Shaping a minibinder against RecJ

A glutamate sits one helical turn beyond a leucine on this target, placing a negative charge right beside a hydrophobic patch. The protein is RecJ, a bacterial exonuclease specific for single-stranded DNA, and the sequence used here may represent just one domain. Every structure and every effect on binding described below is a computer's prediction, with no measurement behind it.

The target sequence: MTRVLTDRDTGDETLALYAPLDVLAWRYEQLEQAGYPVLVALELAENPGVDLHRACEMLGNGASVEDAVRILV

The starting design, a 91-residue minibinder: QKVLHKSEIIDIIDKLIDAADDLIDDIKKSAKDDDDDDSEKKRRRLIRLLKRIKAILKQLKKIVKDDDDEDEFKPIIKIIKILAKAIAALL

The binder faces RecJ with its second and third helices. Its hydrophobic side chains meet the target's Leu21, Leu24, Ala25, Tyr28, Leu39 and Leu42, while its basic ones pair with the target's Glu32, Glu43 and Glu46, the glutamate described above. Each round makes substitutions in the incumbent, the best design so far, and is judged against it. Substituted residues always belong to the binder.

1. Ala55→Ser, Ile56→Val, Ile63→Leu and Lys78→Tyr are together expected to hurt badly. The first three positions, on helix 2, have no steady hold on the target to begin with, while Lys78 on helix 3 rests against the target's Ala25. The variant cannot be placed with confidence, so its contacts offer no explanation and no single substitution can be blamed.

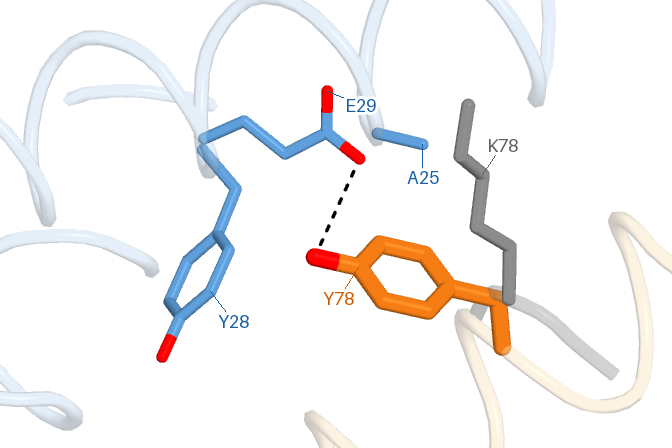
Lys78→Tyr near the target's Ala25, Tyr28 and Glu29, with the old side chain in gray, the new one in orange and target residues in blue. Throughout, dashed lines are the polar contacts of just the one model drawn; some don't hold up in repeat predictions, and the text doesn't count them.

2. Arg45→Leu is predicted to be deleterious. From helix 2, the arginine forms a salt bridge with the target's Glu43, which an uncharged leucine cannot do. The new binding geometry is uncertain, but losing that charge pair is a plausible cause.

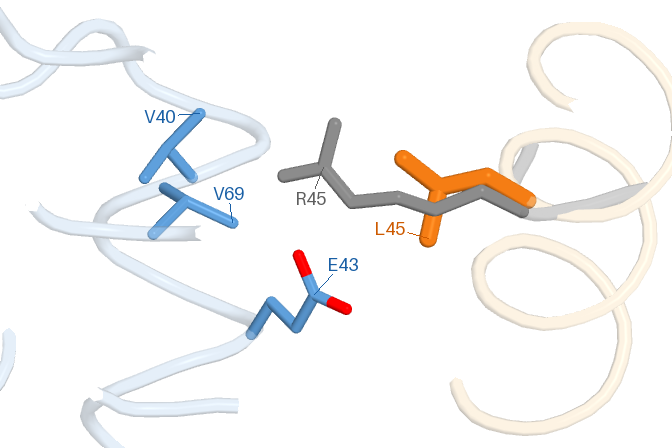
Arg45→Leu laid onto the incumbent's pose, with the target's Val40, Glu43 and Val69.

3. With Leu49→Val, Arg52→Lys, Lys62→Arg and Ile63→Tyr, all on helix 2, computed binding goes down. In the incumbent, Leu49 lies against the target's Leu39 and Glu43, and Arg52 pairs with its Glu46; the other two positions make no lasting contact. Valine shortens the reach at 49 and lysine keeps the charge at 52, but without a reliable pose the cause stays open.

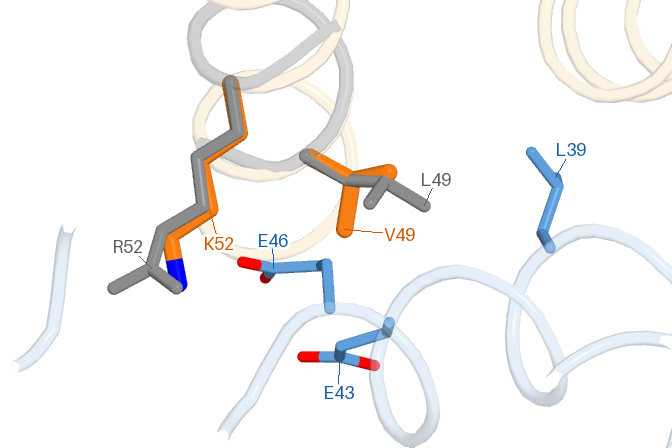
Leu49→Val and Arg52→Lys laid onto the incumbent's pose, with the target's Leu39, Glu43 and Glu46.

4. Leu49→Phe on its own is computed to be unfavorable. It puts a rigid ring where leucine nestles against the target's Leu39 and Glu43, and no dependable complex emerges. Since both side chains are hydrophobic, the position may be sensitive to size and shape.

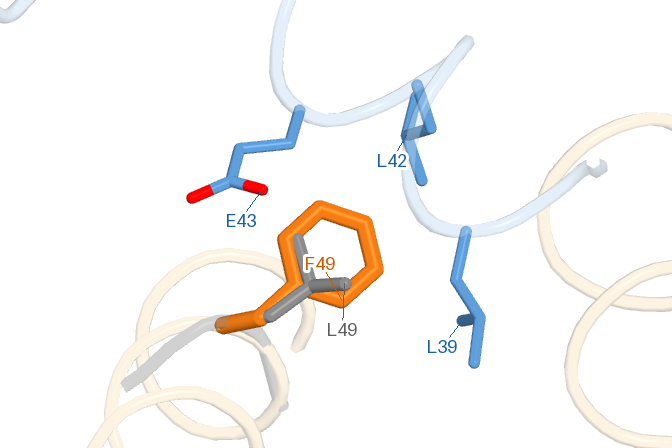
Leu49→Phe laid onto the incumbent's pose, with the target's Leu39, Leu42 and Glu43.

5. Ile79→Gly sends computed binding sharply down. This helix 3 isoleucine covers the target's Leu21, Leu24 and Ala25. Glycine has no side chain to cover them and also tends to destabilize helices. Either effect could explain why the variant finds no convincing position on the target.

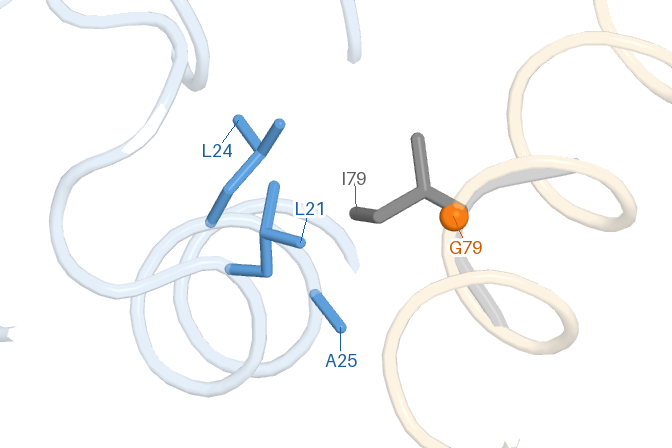
Ile79→Gly laid onto the incumbent's pose, with the target's Leu21, Leu24 and Ala25.

6. The combination of Leu49→His, Arg52→Gln, Gln59→Ala and Ile76→Phe is expected to hurt. It makes the contact with the target's Leu39 more polar, removes the charge facing Glu46, and trims away the side chain that hydrogen-bonds to Tyr18. It also enlarges a helix 3 residue that only grazes the target's Leu21. The resulting pose is unreliable, and these effects cannot be separated.

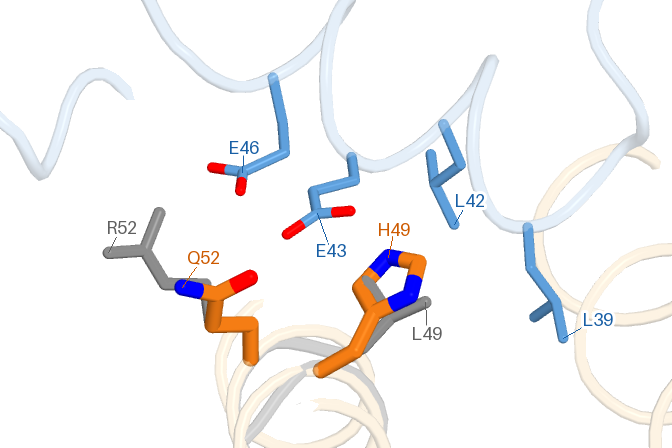
Leu49→His and Arg52→Gln laid onto the incumbent's pose, with the target's Leu39, Leu42, Glu43 and Glu46.

7. Ile82→Val is predicted to be deleterious. On helix 3, the isoleucine presses against the target's Ala25 and Tyr28. Valine has the same branching but one carbon fewer, so it may fall short of that surface, although the modelled complex is too uncertain to show a gap.

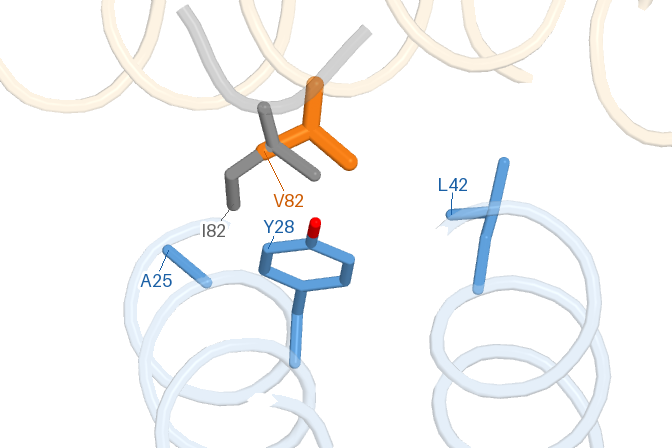
Ile82→Val beside the target's Ala25, Tyr28 and Leu42.

8. For Arg45→Phe, computed binding goes down. Like leucine in round 2, phenylalanine gives up the salt bridge to the target's Glu43 and leaves the binder's placement in doubt. An aliphatic and an aromatic replacement faring alike suggests that the positive charge matters here.

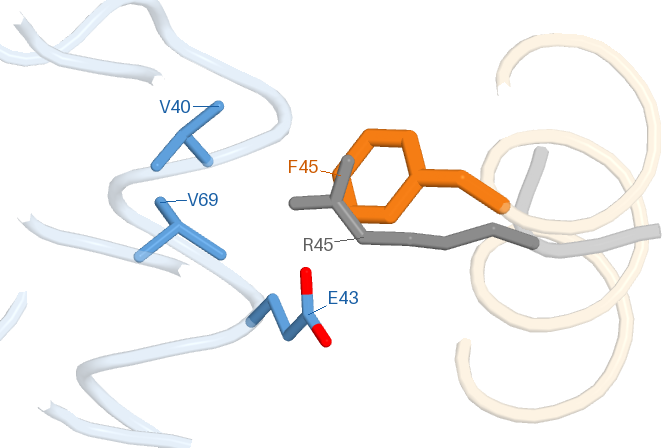
Arg45→Phe laid onto the incumbent's pose, with the target's Val40, Glu43 and Val69.

9. Gln59→Asn, Lys62→Glu, Ile82→Glu and Leu90→Val are computed to be strongly unfavorable as a set. The residues that meet the target's Leu17 and Tyr18 (position 59) and Leu39 (position 90) get shorter, and an acid replaces the isoleucine on Ala25 and Tyr28. Adding negative charge against an already acidic target may well be costly, but there is no trustworthy pose to check this against.

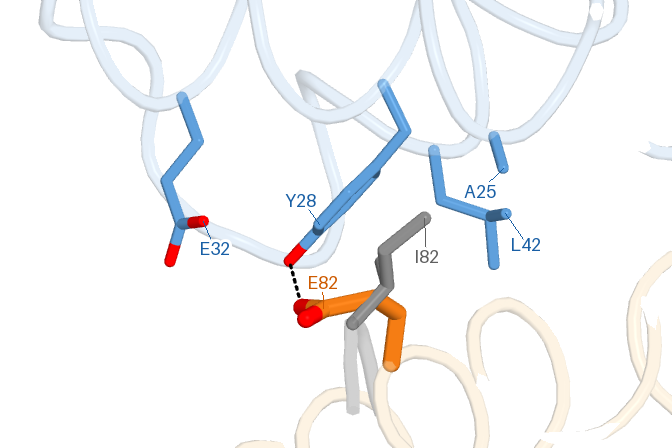
Ile82→Glu beside the target's Ala25, Tyr28, Glu32 and Leu42.

10. Ile79→Tyr is expected to help greatly. The tyrosine keeps the isoleucine's contacts with the target's Leu21, Leu24 and Ala25, and also reaches Glu46, touching it and forming a hydrogen bond. The binder shifts, and its Ile76 settles onto the target's Leu21. A hydrophobic ring with a polar tip seems well suited to a greasy patch that ends at a carboxylate. This variant becomes the incumbent.

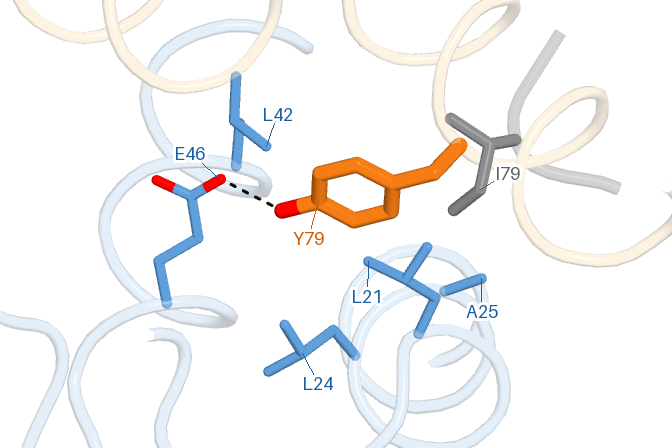
Ile79→Tyr among the target's Leu21, Leu24, Ala25, Leu42 and Glu46.

11. Arg52→Trp, Ile53→Leu, Ile56→Tyr and Leu60→Arg, all on helix 2, are predicted to be highly deleterious. Large rings arrive at 52, which pairs with the target's Glu46, and at 56, which only brushes it. The side chain on the target's Leu42 changes shape, and the one on Leu21 becomes charged. Crowding or a buried charge could be responsible, though the variant has no credible pose to tell them apart.

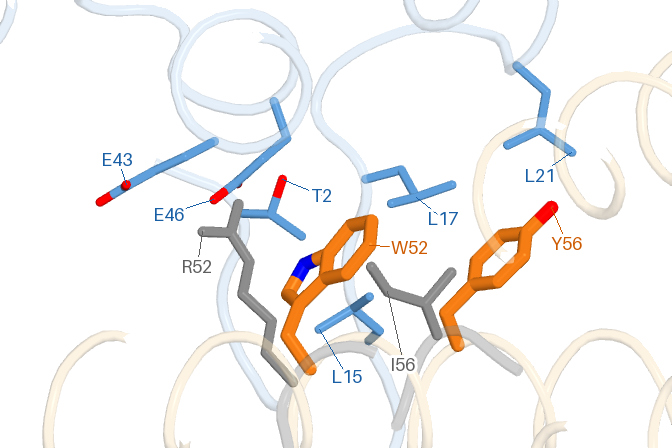
Arg52→Trp and Ile56→Tyr with the target's Thr2, Leu15, Leu17, Leu21, Glu43 and Glu46.

12. Under Arg52→Lys, Gln59→Phe, Pro75→Asn and Tyr79→Leu, computed binding goes down. Lys52 keeps the salt bridge to the target's Glu46, and Asn75 stays marginal. Phe59 trades a hydrogen bond to the target's Leu15 backbone for contacts with Arg3, Leu5 and Leu21. Leu79 still covers the hydrophobic patch but no longer reaches Glu46, and as the pose shifts, the binder's Ile76 leaves Leu21. Undoing the gains of round 10 may contribute, though this round does not isolate it.

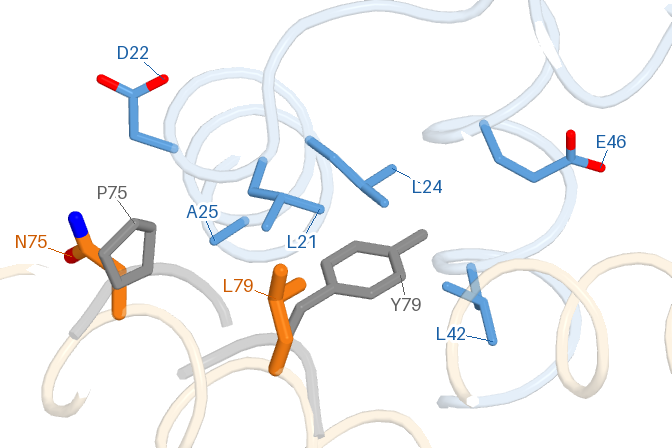
Tyr79→Leu and Pro75→Asn with the target's Leu21, Asp22, Leu24, Ala25, Leu42 and Glu46.

13. Arg52→Met is computed to be strongly favorable. The salt bridge to the target's Glu46 disappears, yet methionine still lies against that residue and now touches Leu42 as well. Nearby, the binder's Ala55 meets Thr14 and Leu15 on a target strand, forming a backbone-to-backbone hydrogen bond with Leu15. A slim, flexible, nonpolar side chain may let helix 2 seat more closely, while Tyr79 remains a polar partner for Glu46. The methionine is carried forward.

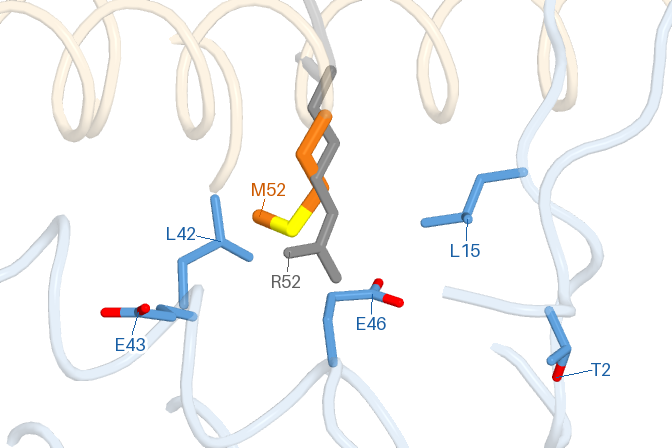
Arg52→Met with the target's Thr2, Leu15, Leu42, Glu43 and Glu46.

14. Lys58→Arg, Asp71→Glu, Glu72→Val and Lys78→Arg are jointly predicted to be beneficial. On helix 2, Arg58 keeps the lysine's salt bridge to the target's Asp12 and adds a hydrogen bond to the Glu13 backbone. On helix 3, Arg78 retains the target's Ala25 and Glu29 and adds a salt bridge to Asp22. Positions 71 and 72 make no steady contact before or after, and the binder's Lys62 loses its pairing with the target's Asp7. Arginine's broad charged group can serve several partners, which may explain the gain, but the credit belongs to the set. All four enter the incumbent.

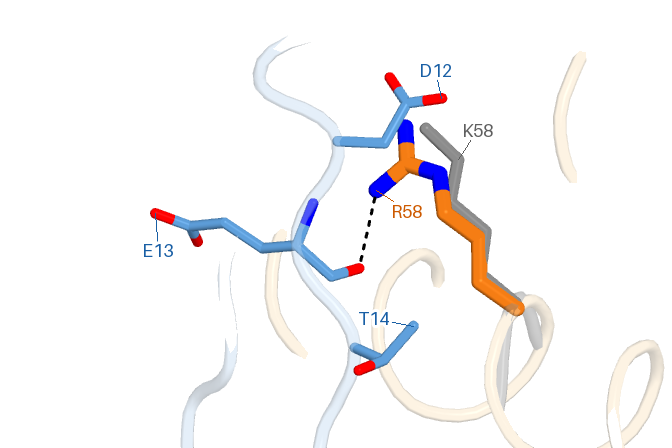
Lys58→Arg beside the target's Asp12, Glu13 and Thr14.

15. Ala86→Arg is expected to hurt severely. This small helix 3 residue sits directly against the target's Leu39. A long, charged side chain probably has neither room nor a suitable environment there, and the binder no longer takes up a well-defined position.

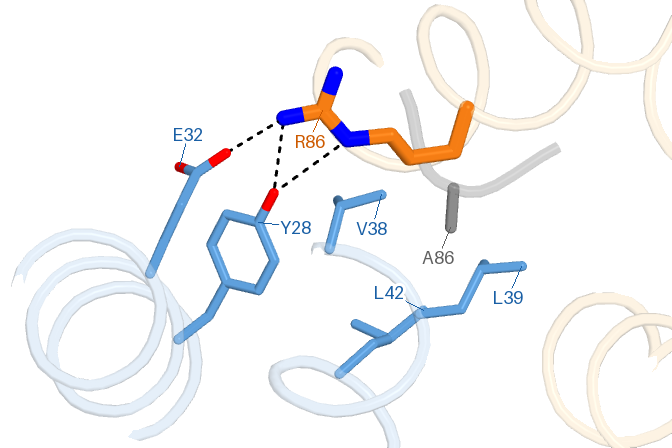
Ala86→Arg with the target's Tyr28, Glu32, Val38, Leu39 and Leu42.

16. Ala55→Ser, now made alone, is computed to be unfavorable. Alanine fits against the target's Glu13, Thr14 and Leu15 and makes the backbone hydrogen bond, whereas serine holds none of these. The binder's Arg58 also loses Asp12, and its Ile56 moves from Leu15 to Leu17. New contacts from Leu49 to the target's Leu39 and from Pro75 to its Leu21 do not compensate. Even a hydroxyl seems to disturb this close approach to the strand.

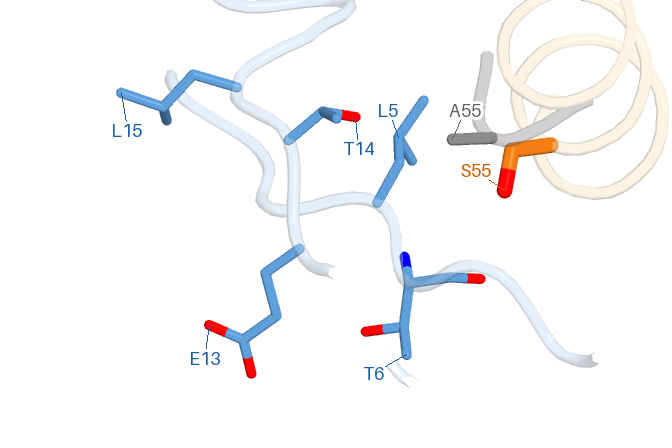
Ala55→Ser with the target's Leu5, Thr6, Glu13, Thr14 and Leu15.

17. With Leu49→Ile, Pro75→Met, Arg78→Leu and Tyr79→Lys, computed binding drops steeply. Position 49 touches the target's Glu43, and 75 only skims Leu21 and Asp22. Leucine at 78 cannot keep the salt bridges to the target's Asp22 and Glu29, and lysine at 79 puts a charge where the ring covers Leu21, Leu24 and Ala25. Those two are natural suspects, but the pose is unresolved and neither is tested alone.

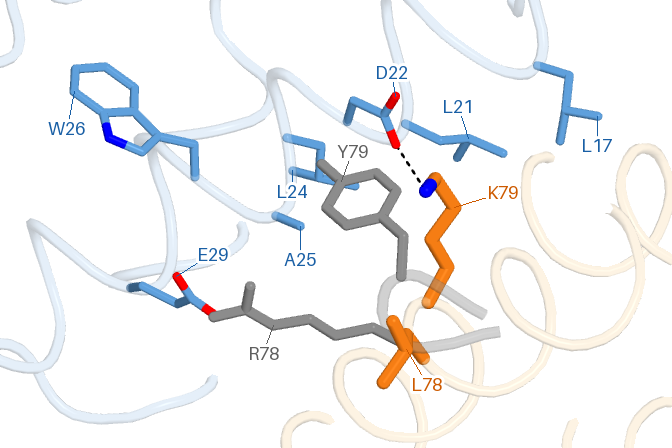
Tyr79→Lys and Arg78→Leu with the target's Leu17, Leu21, Asp22, Leu24, Ala25, Trp26 and Glu29.

18. Leu90→Ile is predicted to be neutral. Near the end of helix 3, either isomer rests on the target's Leu39, and the variant adds a contact between the binder's Ala89 and the target's Val38. The position appears to tolerate a change in branching. The incumbent keeps its leucine.

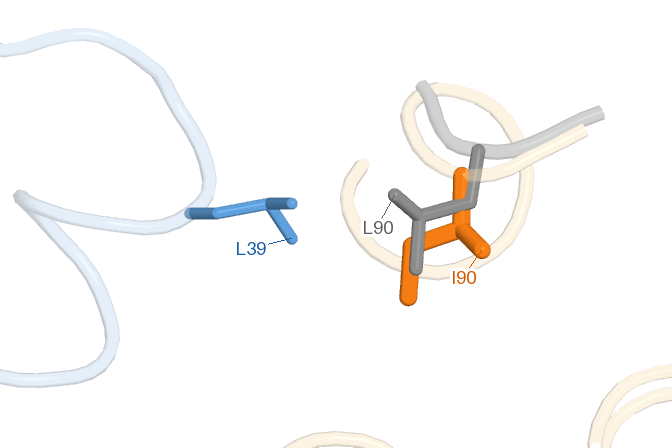
Leu90→Ile against the target's Leu39.

The best design overall is the one from round 14, carrying Arg52→Met, Lys58→Arg, Asp71→Glu, Glu72→Val, Lys78→Arg and Ile79→Tyr. Its interface is modelled with confidence, and it is predicted to bind far better than the starting design.

The final sequence: QKVLHKSEIIDIIDKLIDAADDLIDDIKKSAKDDDDDDSEKKRRRLIRLLKMIKAILRQLKKIVKDDDDEEVFKPIIRYIKILAKAIAALL

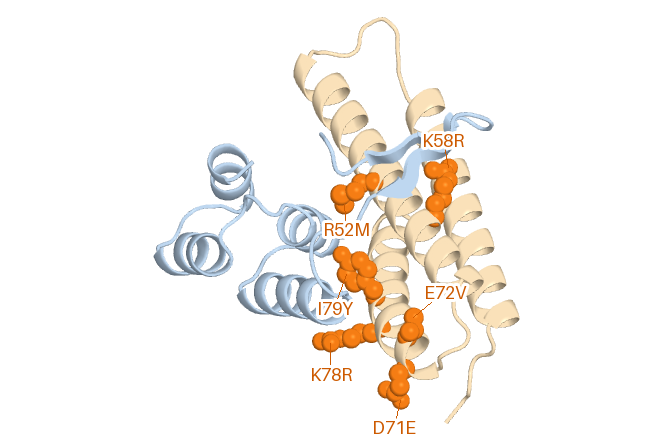
The final complex, with the target in pale blue, the binder in pale orange and the side chains that differ from the start as orange spheres.

For this target, the predictions favor a closely fitted hydrophobic center. The clearest preferences are tyrosine at binder position 79, covering the target's Leu21, Leu24 and Ala25 while hydrogen-bonding to Glu46, and methionine at 52, lying against Leu42 and Glu46. Leucine at 49 and isoleucine at 82 are worth keeping, and 90 accepts leucine or isoleucine. Alanine suits 55 and 86, where the binder comes close to the target's strand and to Leu39.

Around that center, the predictions favor positive charges facing the target's acids: Arg45 for Glu43 and, on evidence from a combined change, Arg58 for Asp12 and Arg78 for Asp22 and Glu29. The binder's Lys85 also pairs with Glu32, though it is never varied. The changes to avoid are a hydrophobic residue at 45, phenylalanine at 49, a smaller side chain at 82, glycine at 79, serine at 55 and arginine at 86. Charges placed on the hydrophobic patch also look risky, although most of that evidence comes from rounds with several substitutions.